A protein surface that mixes exposed hydrocarbon with charges of both signs sets a binder two tasks at once. It must cover the nonpolar part closely, and it must give any charge it buries a partner to make up for the water lost. That is the problem at this site on a DivIVA domain-containing protein from Actinomycetes, and the binder is a nanobody of 115 residues.

The target sequence is: MSQYFQVGKVDLWNPSNRVAELFVRTSEAVAPLVGVPTGIGPMRADDYEIDLDVFVGFVDALVSQYRRSSHPILRSLLEGFLATALVLVDRADRDLPALRADAPLDPRDVSVGADGISPLGDAERLKQLAVAQARAMPR

The starting nanobody is: QVQLVESGGGLVQAGGSLRLSCAASGFTVILYKMAWYRQAPGKEREWVAAIAAFEDDTKYADSVKGRFTISRDNAKNTVYLQMNSLKPEDTAVYYCYVRLGGGYWGQGTQVTVSA

All the structures here are computer models, and each effect on binding is a prediction from evaluating those models, with nothing measured. Residues are numbered sequentially along each chain, without an antibody numbering scheme.

On the target, helices present the nonpolar L86, V87, A130, V131 and A134 among the charged D90, R91, E124 and K127, while loops add D93, D95, R100 and R139. In the starting binder's CDR1, I30 rests on target V131, L31 and Y32 lie against target K127, and K33 reaches target D90 and D93. In CDR2, F54 covers much of the nonpolar patch, and E55 and D57 form salt bridges with target R91 and R139, respectively. In CDR3, R99 pairs with target D95. Each trial applies one or more swaps to the parent sequence, meaning the best design so far, and is judged against it.

Trial 1, R99Y, gives about as good a predicted binder as the parent sequence. The arginine's salt bridge to target D95 is replaced by a ring that lies against D95 and hydrogen-bonds to target R100. The new contacts seem to make up for the ion pair without improving on it, and R99 stays.

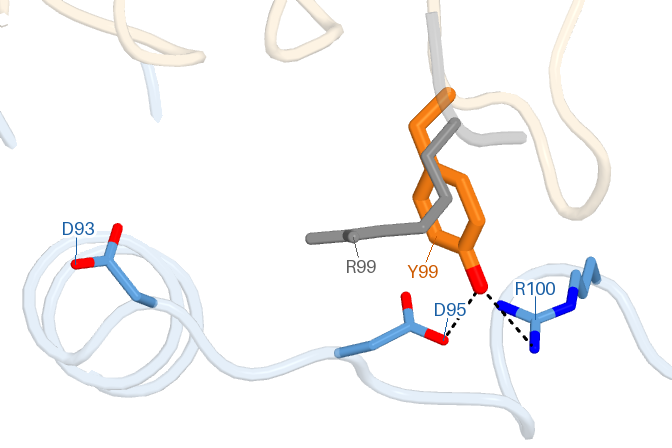
The R99Y swap near target D93, D95 and R100, with the old side chain in gray, the new one in orange and target residues in blue. Each close-up shows one of several predicted models, with close polar atoms joined by dashes; the text goes by what most predictions agree on, which may be fewer bonds.

In trial 2, L31Y leaves predicted binding essentially unchanged. Leucine lies along target E124, K127 and Q128, with a backbone hydrogen bond to K127. Tyrosine covers the same residues and extends to V131, but that bond goes, while binder Y32 trades its packing against K127 for a hydrogen bond. Extra reach brings no net gain, so L31 is kept.

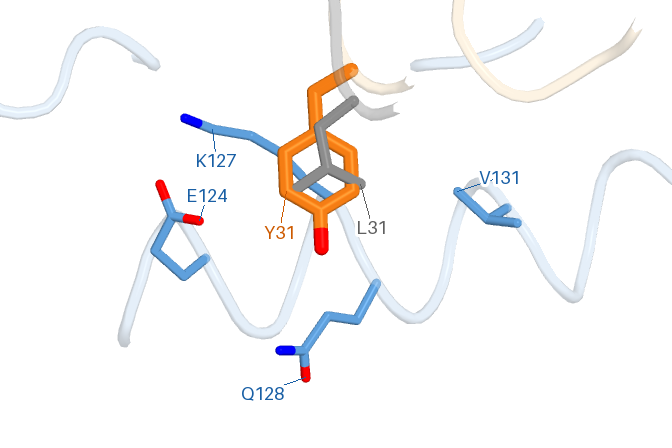
L31Y beside target E124, K127, Q128 and V131.

Trial 3 makes the swap E55Y, and the result is a much poorer predicted binder. Glutamate pairs with target R91 and touches A134, though it also sits near the like charge of D90. With tyrosine the complex cannot be modelled reliably, so there are no new contacts to read. Losing the salt bridge and adding bulk plausibly cost more than relieving the repulsion saves.

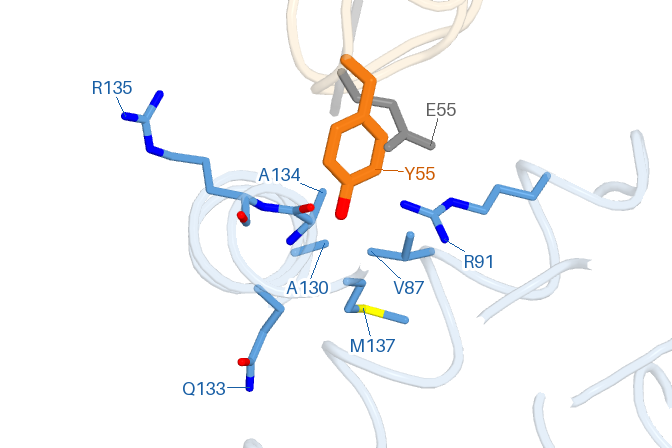
E55Y laid onto the parent's pose, near target V87, R91, A130 and A134.

Trial 4, I30R+E55D+D57S, yields a poorer predicted binder. Arginine at binder position 30 still rests on target V131. The shorter D55 keeps the bridge to target R91 and the proximity to D90 but no longer reaches A134, and S57 gives up the bridge to target R139. Hydrogen bonds gained elsewhere do not rescue the variant. Weaker CDR2 contacts are a reasonable explanation, though the swaps cannot be separated.

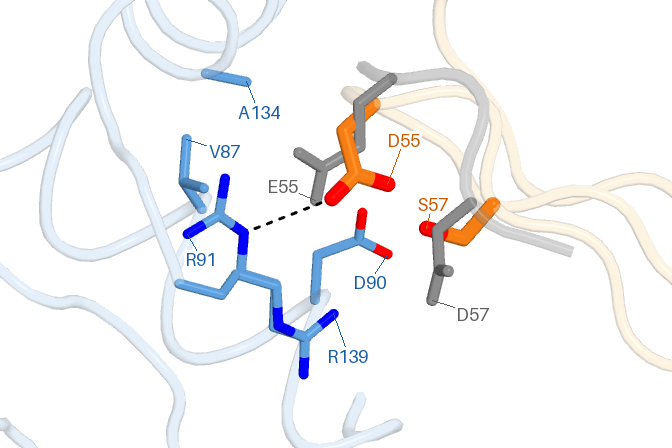
E55D and D57S with target D90, R91, A134 and R139.

With Y32R+D57N+R99K, trial 5 is a poorer predicted binder than the parent sequence. Binder R32 gains a salt bridge to target E124 but brings its positive charge close to target K127. K99 preserves the pairing with target D95, whereas N57 only grazes target R139. On a surface of mixed charge, a new ion pair can come with a new repulsion, which may contribute here alongside the lost R139 bridge.

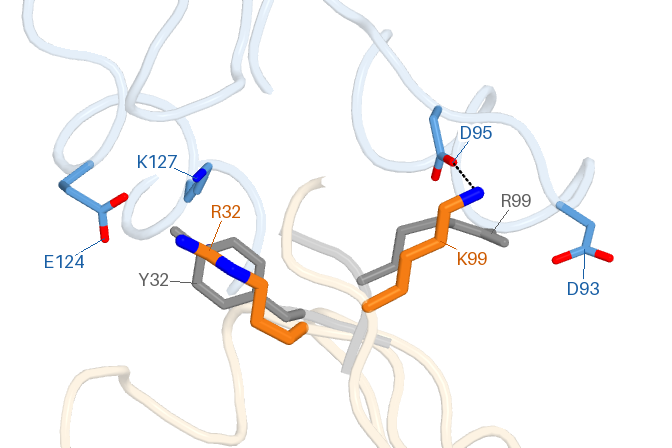
Y32R and R99K with target D93, D95, E124 and K127.

Trial 6 tries Y32W and produces a better predicted binder. Tyrosine touched only target K127, while the larger indole also lies against target R100 and A101. The backbone of binder L100 gains a hydrogen bond to that of target A101 as well. In this setting the wider ring probably helps by spanning the gap between the helix and the neighbouring stretch of target. W32 enters the parent sequence.

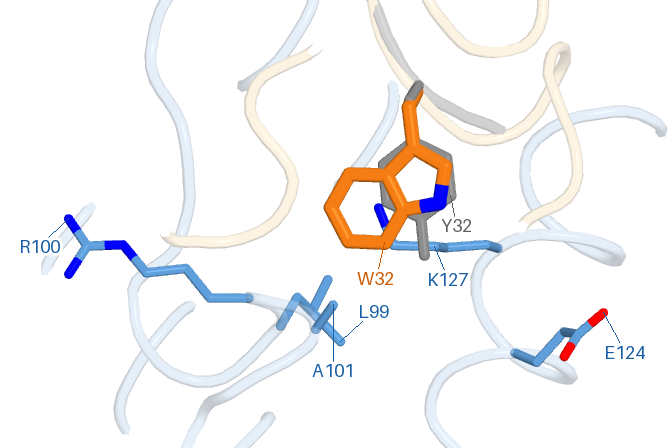
Y32W among target L99, R100, A101, E124 and K127.

In trial 7, F54M makes a far poorer predicted binder. Phenylalanine fits among target L86, V87, D90, K127, A130 and V131, whereas the methionine variant has no dependable placement on the target. Both side chains are hydrophobic, so the patch seems to need something more specific, probably the shape of a flat, rigid ring.

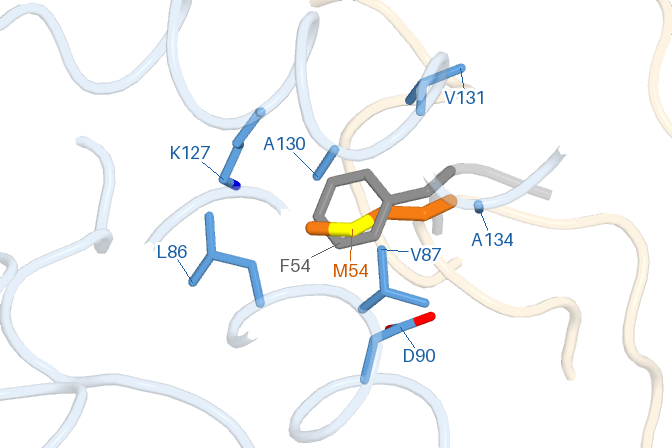
F54M at target L86, V87, D90, K127, A130 and V131.

Trial 8 combines F54Y+L100D, and the pair gives a better predicted binder. Tyrosine retains all the phenylalanine's packing partners. Binder D100 loses the backbone bond to target A101 and makes only glancing contact, but its neighbour R99 now engages target D93 through a salt bridge, packing and a hydrogen bond to the backbone. That richer polar network may explain the gain, although neither swap can claim it alone. Both join the parent sequence.

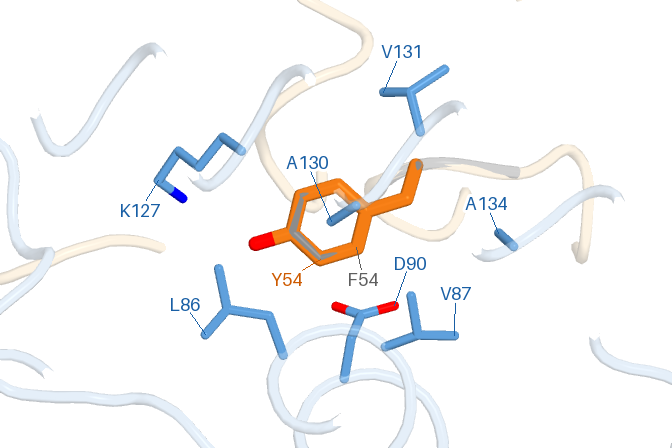
F54Y at target L86, V87, D90, K127, A130 and V131.

Trial 9, I30R+K33Y+D57S, is a much poorer predicted binder. In the parent, binder K33 bridges target D90 and D93, and tyrosine hardly reaches either. Binder R99 picks up D90 but loses its bridge to target D95. R30 stays on target V131, while S57 has no lasting contact. Losing charge partners in several places is the likely cost.

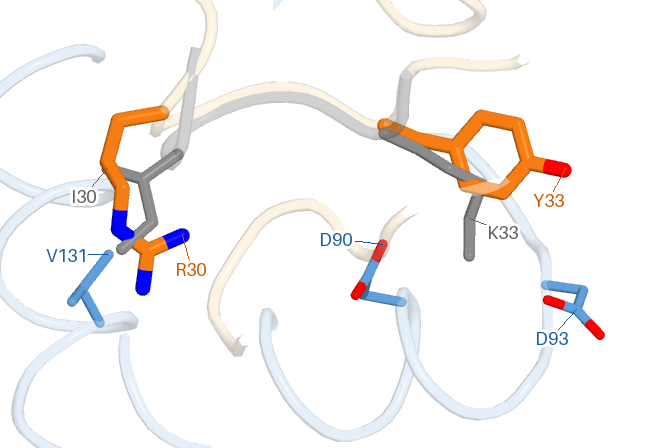
K33Y and I30R with target D90, D93 and V131.

Trial 10 takes K33Y alone, which gives a poorer predicted binder. Again the lysine's bridges vanish and binder R99 switches its pairing from target D95 to D90. Binder G102 gains a backbone hydrogen bond to D95, but L31 and W32 lose, respectively, a hydrogen bond and packing with target K127. In this parent the rearrangement apparently falls short of replacing the lysine.

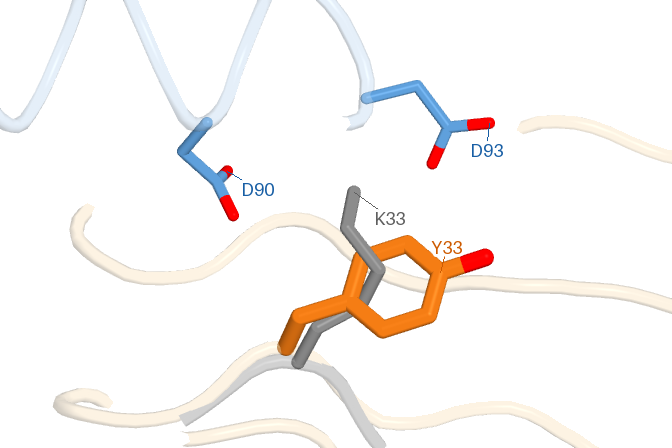
K33Y beside target D90 and D93.

For trial 11 the swaps are L31D+D100E+G102S, and the variant is a far poorer predicted binder. No trustworthy complex emerges. Binder positions 100 and 102 had only marginal contact, whereas L31 lay along target E124, K127 and Q128. A carboxylate placed near E124 is therefore a suspect, but changes to the shape of CDR3 could matter too.

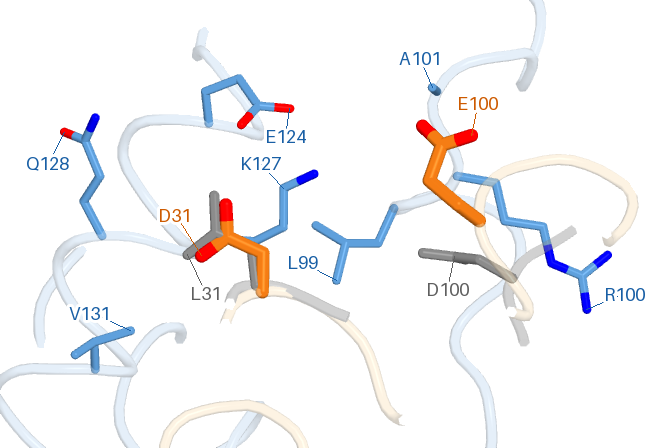
L31D and D100E near target R100, A101, E124, K127 and Q128.

Trial 12, A52I+Y54I+Y104N, also comes out a much poorer predicted binder. Binder I52 adds no real contact, and N104 gains a hydrogen bond to target R100. I54 covers most of the patch but misses target K127. Meanwhile binder I30 leaves target V131, A53 loses its backbone bond to target D90, and D57 loses target R139. These scattered losses suggest that CDR2 sits less well, despite new bonds from binder T28 to target E124.

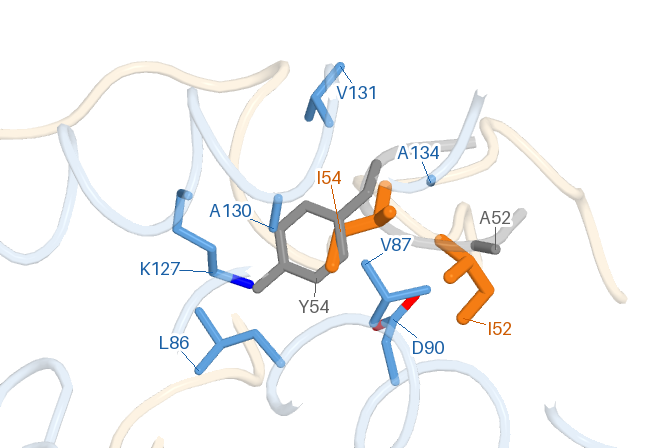
Y54I and A52I with target L86, V87, D90, K127, A130 and V131.

In trial 13, I30R+K33Y gives a far poorer predicted binder. Binder R30 keeps the contact with target V131, Y33 has no persistent partner, and R99 again trades its bridge to target D95 for one to D90. Binder D100 now sits near the like charge of D95. Since K33Y alone costs less, I30R appears to add a penalty in this setting, which its own contacts do not explain.

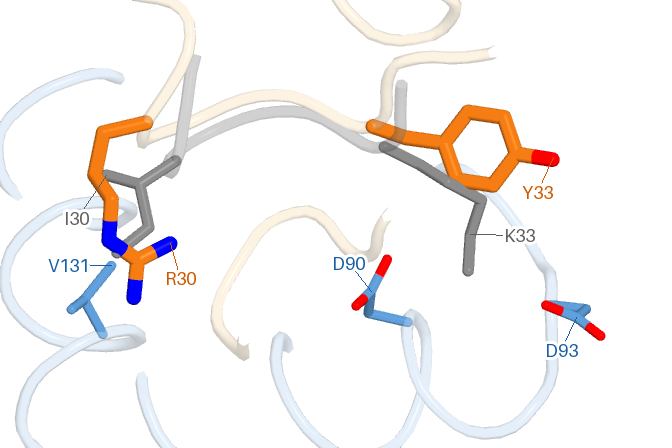
K33Y and I30R shown against target D90, D93 and V131.

Trial 14 introduces Y54R+Y104G and is a much poorer predicted binder. The modelling finds no convincing way to seat it. Arginine puts a charge onto the nonpolar patch, near target K127, which is a plausible cause. Binder Y104 scarcely contacted the target, but replacing it with glycine could also loosen CDR3.

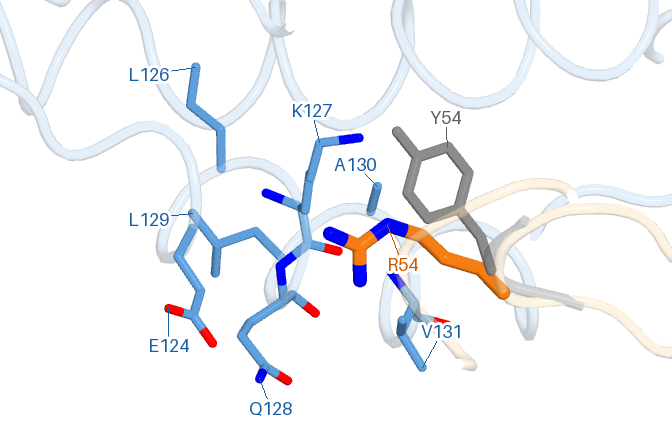
Y54R laid onto the parent's pose, near target E124, K127, A130 and V131.

With W32D+E55T, trial 15 makes a far poorer predicted binder. Binder D32 forms a salt bridge to target K127 in place of the indole's packing. T55 loses the bridge to target R91 and only brushes A134, and binder L31 and R99 lose hydrogen bonds too. The loss of the R91 bridge echoes E55Y, though either swap may contribute.

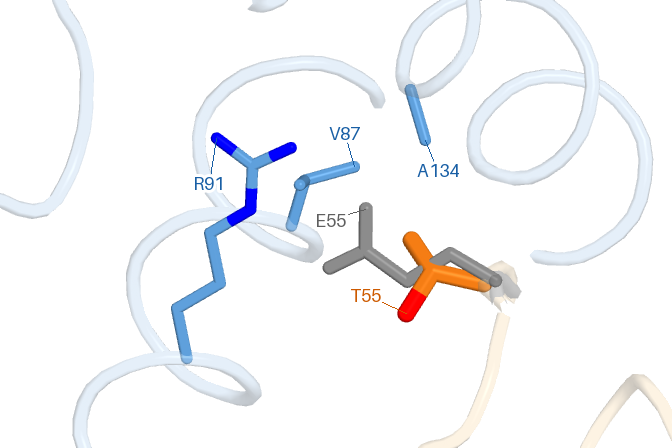
E55T beside target V87, R91 and A134.

Trial 16 is L31A+Y54W, a much poorer predicted binder than the parent sequence. Alanine keeps its contacts with target K127 but cannot reach E124 or Q128. Tryptophan gains target A134 while losing L86 and K127, and the bond from binder A53 to target D90 disappears. New hydrogen bonds from binder T28 do not compensate. The larger ring seems to sit off centre, although the shortened position 31 may share the blame.

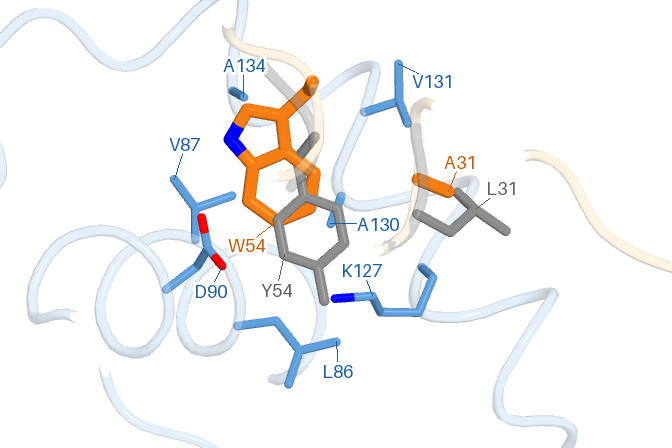
Y54W and L31A with target L86, V87, D90, K127, V131 and A134.

In trial 17, L31I+Y54L produces a far poorer predicted binder. Binder I31 has no stable contact, and L54 retains only target D90 and V131. The nanobody shifts, bringing its W32 onto target L86, D90 and A130, where Y54 used to lie, and separating its K33 and A53 from their bonds to D90. Similar hydrophobicity is apparently not enough to preserve the fit.

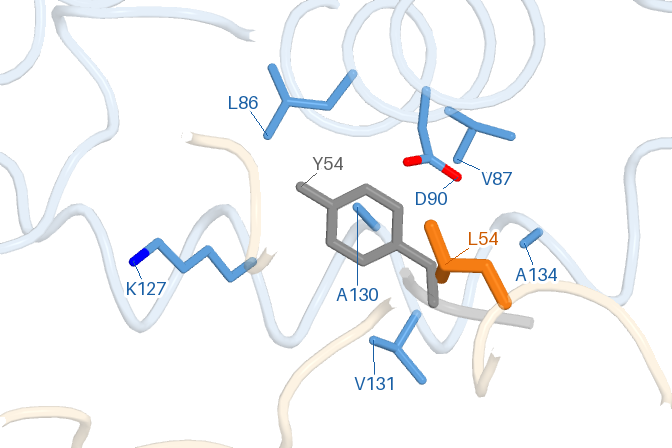
Y54L at target L86, V87, D90, K127, A130 and V131.

Trial 18 brings together I30R+W32A+K33Y and gives a better predicted binder. Binder R30 rests on target V131, A32 makes no lasting contact, and Y33 only skims target D90 and D93. Binder R99 trades its bridge to target D95 for one to D90 and lies against R94, while G102 bonds to D95 through its backbone. The only difference from trial 13 is W32A, so removing the indole turns a large loss into a gain. Perhaps the smaller residue gives CDR3 room to settle against the acidic loop, but the contacts do not establish this. All three swaps are kept.

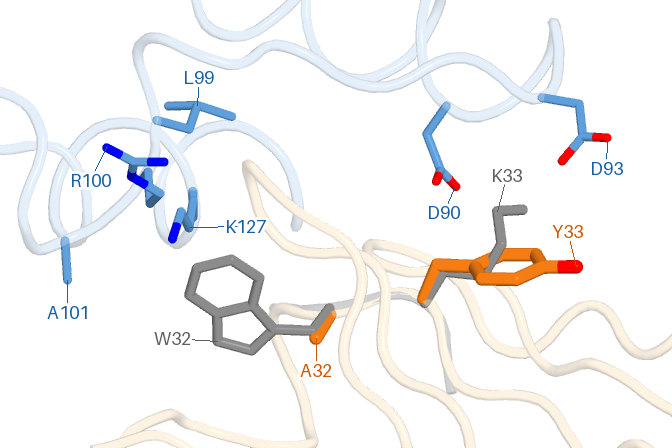
W32A and K33Y with target D90, D93, R100, A101 and K127.

That variant is the best overall and a far better predicted binder than the starting nanobody, with a confidently modelled interface. Relative to the start it carries I30R+Y32A+K33Y+F54Y+L100D.

Its sequence is: QVQLVESGGGLVQAGGSLRLSCAASGFTVRLAYMAWYRQAPGKEREWVAAIAAYEDDTKYADSVKGRFTISRDNAKNTVYLQMNSLKPEDTAVYYCYVRDGGGYWGQGTQVTVSA

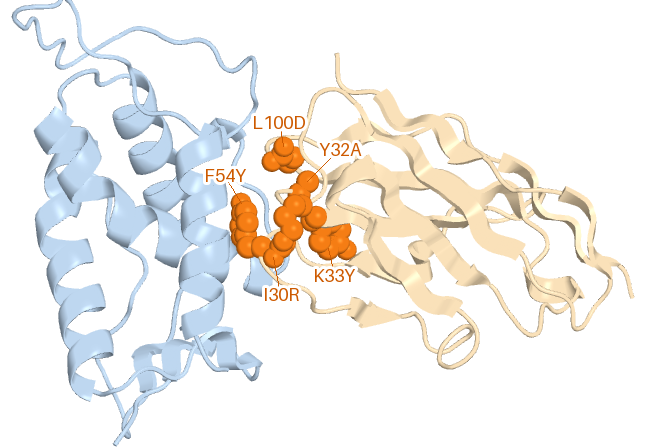
The whole final complex, with the target in pale blue, the binder in pale orange and side chains that differ from the start as orange spheres.

The predictions favor a phenylalanine or tyrosine ring at binder position 54, covering target L86, V87, A130 and V131 between D90 and K127. Methionine there is strongly disfavored, and isoleucine, leucine, arginine and tryptophan appear only in much poorer combinations. Beside the ring, they favor glutamate at position 55, which pairs with target R91 and reaches A134, and a backbone bond from A53 to target D90. Position 31 suits leucine or tyrosine along target E124, K127 and Q128.

The acidic stretch at target D90 and D93 is best met by a positive side chain, supplied by binder K33 in earlier parents and by R99 in the final design. There the backbones of binder G101 and G102 bond to target D95, binder D100 pairs with target K127, and binder T28 bonds to target E124.

The predictions argue against reshaping the side chain at position 54, giving up the R91 bridge, or adding a charge without considering its like-charged neighbours. Binder positions 30, 32 and 33 are best chosen together, since tryptophan at 32 is favored alongside I30 and K33, whereas alanine does far better alongside R30 and Y33.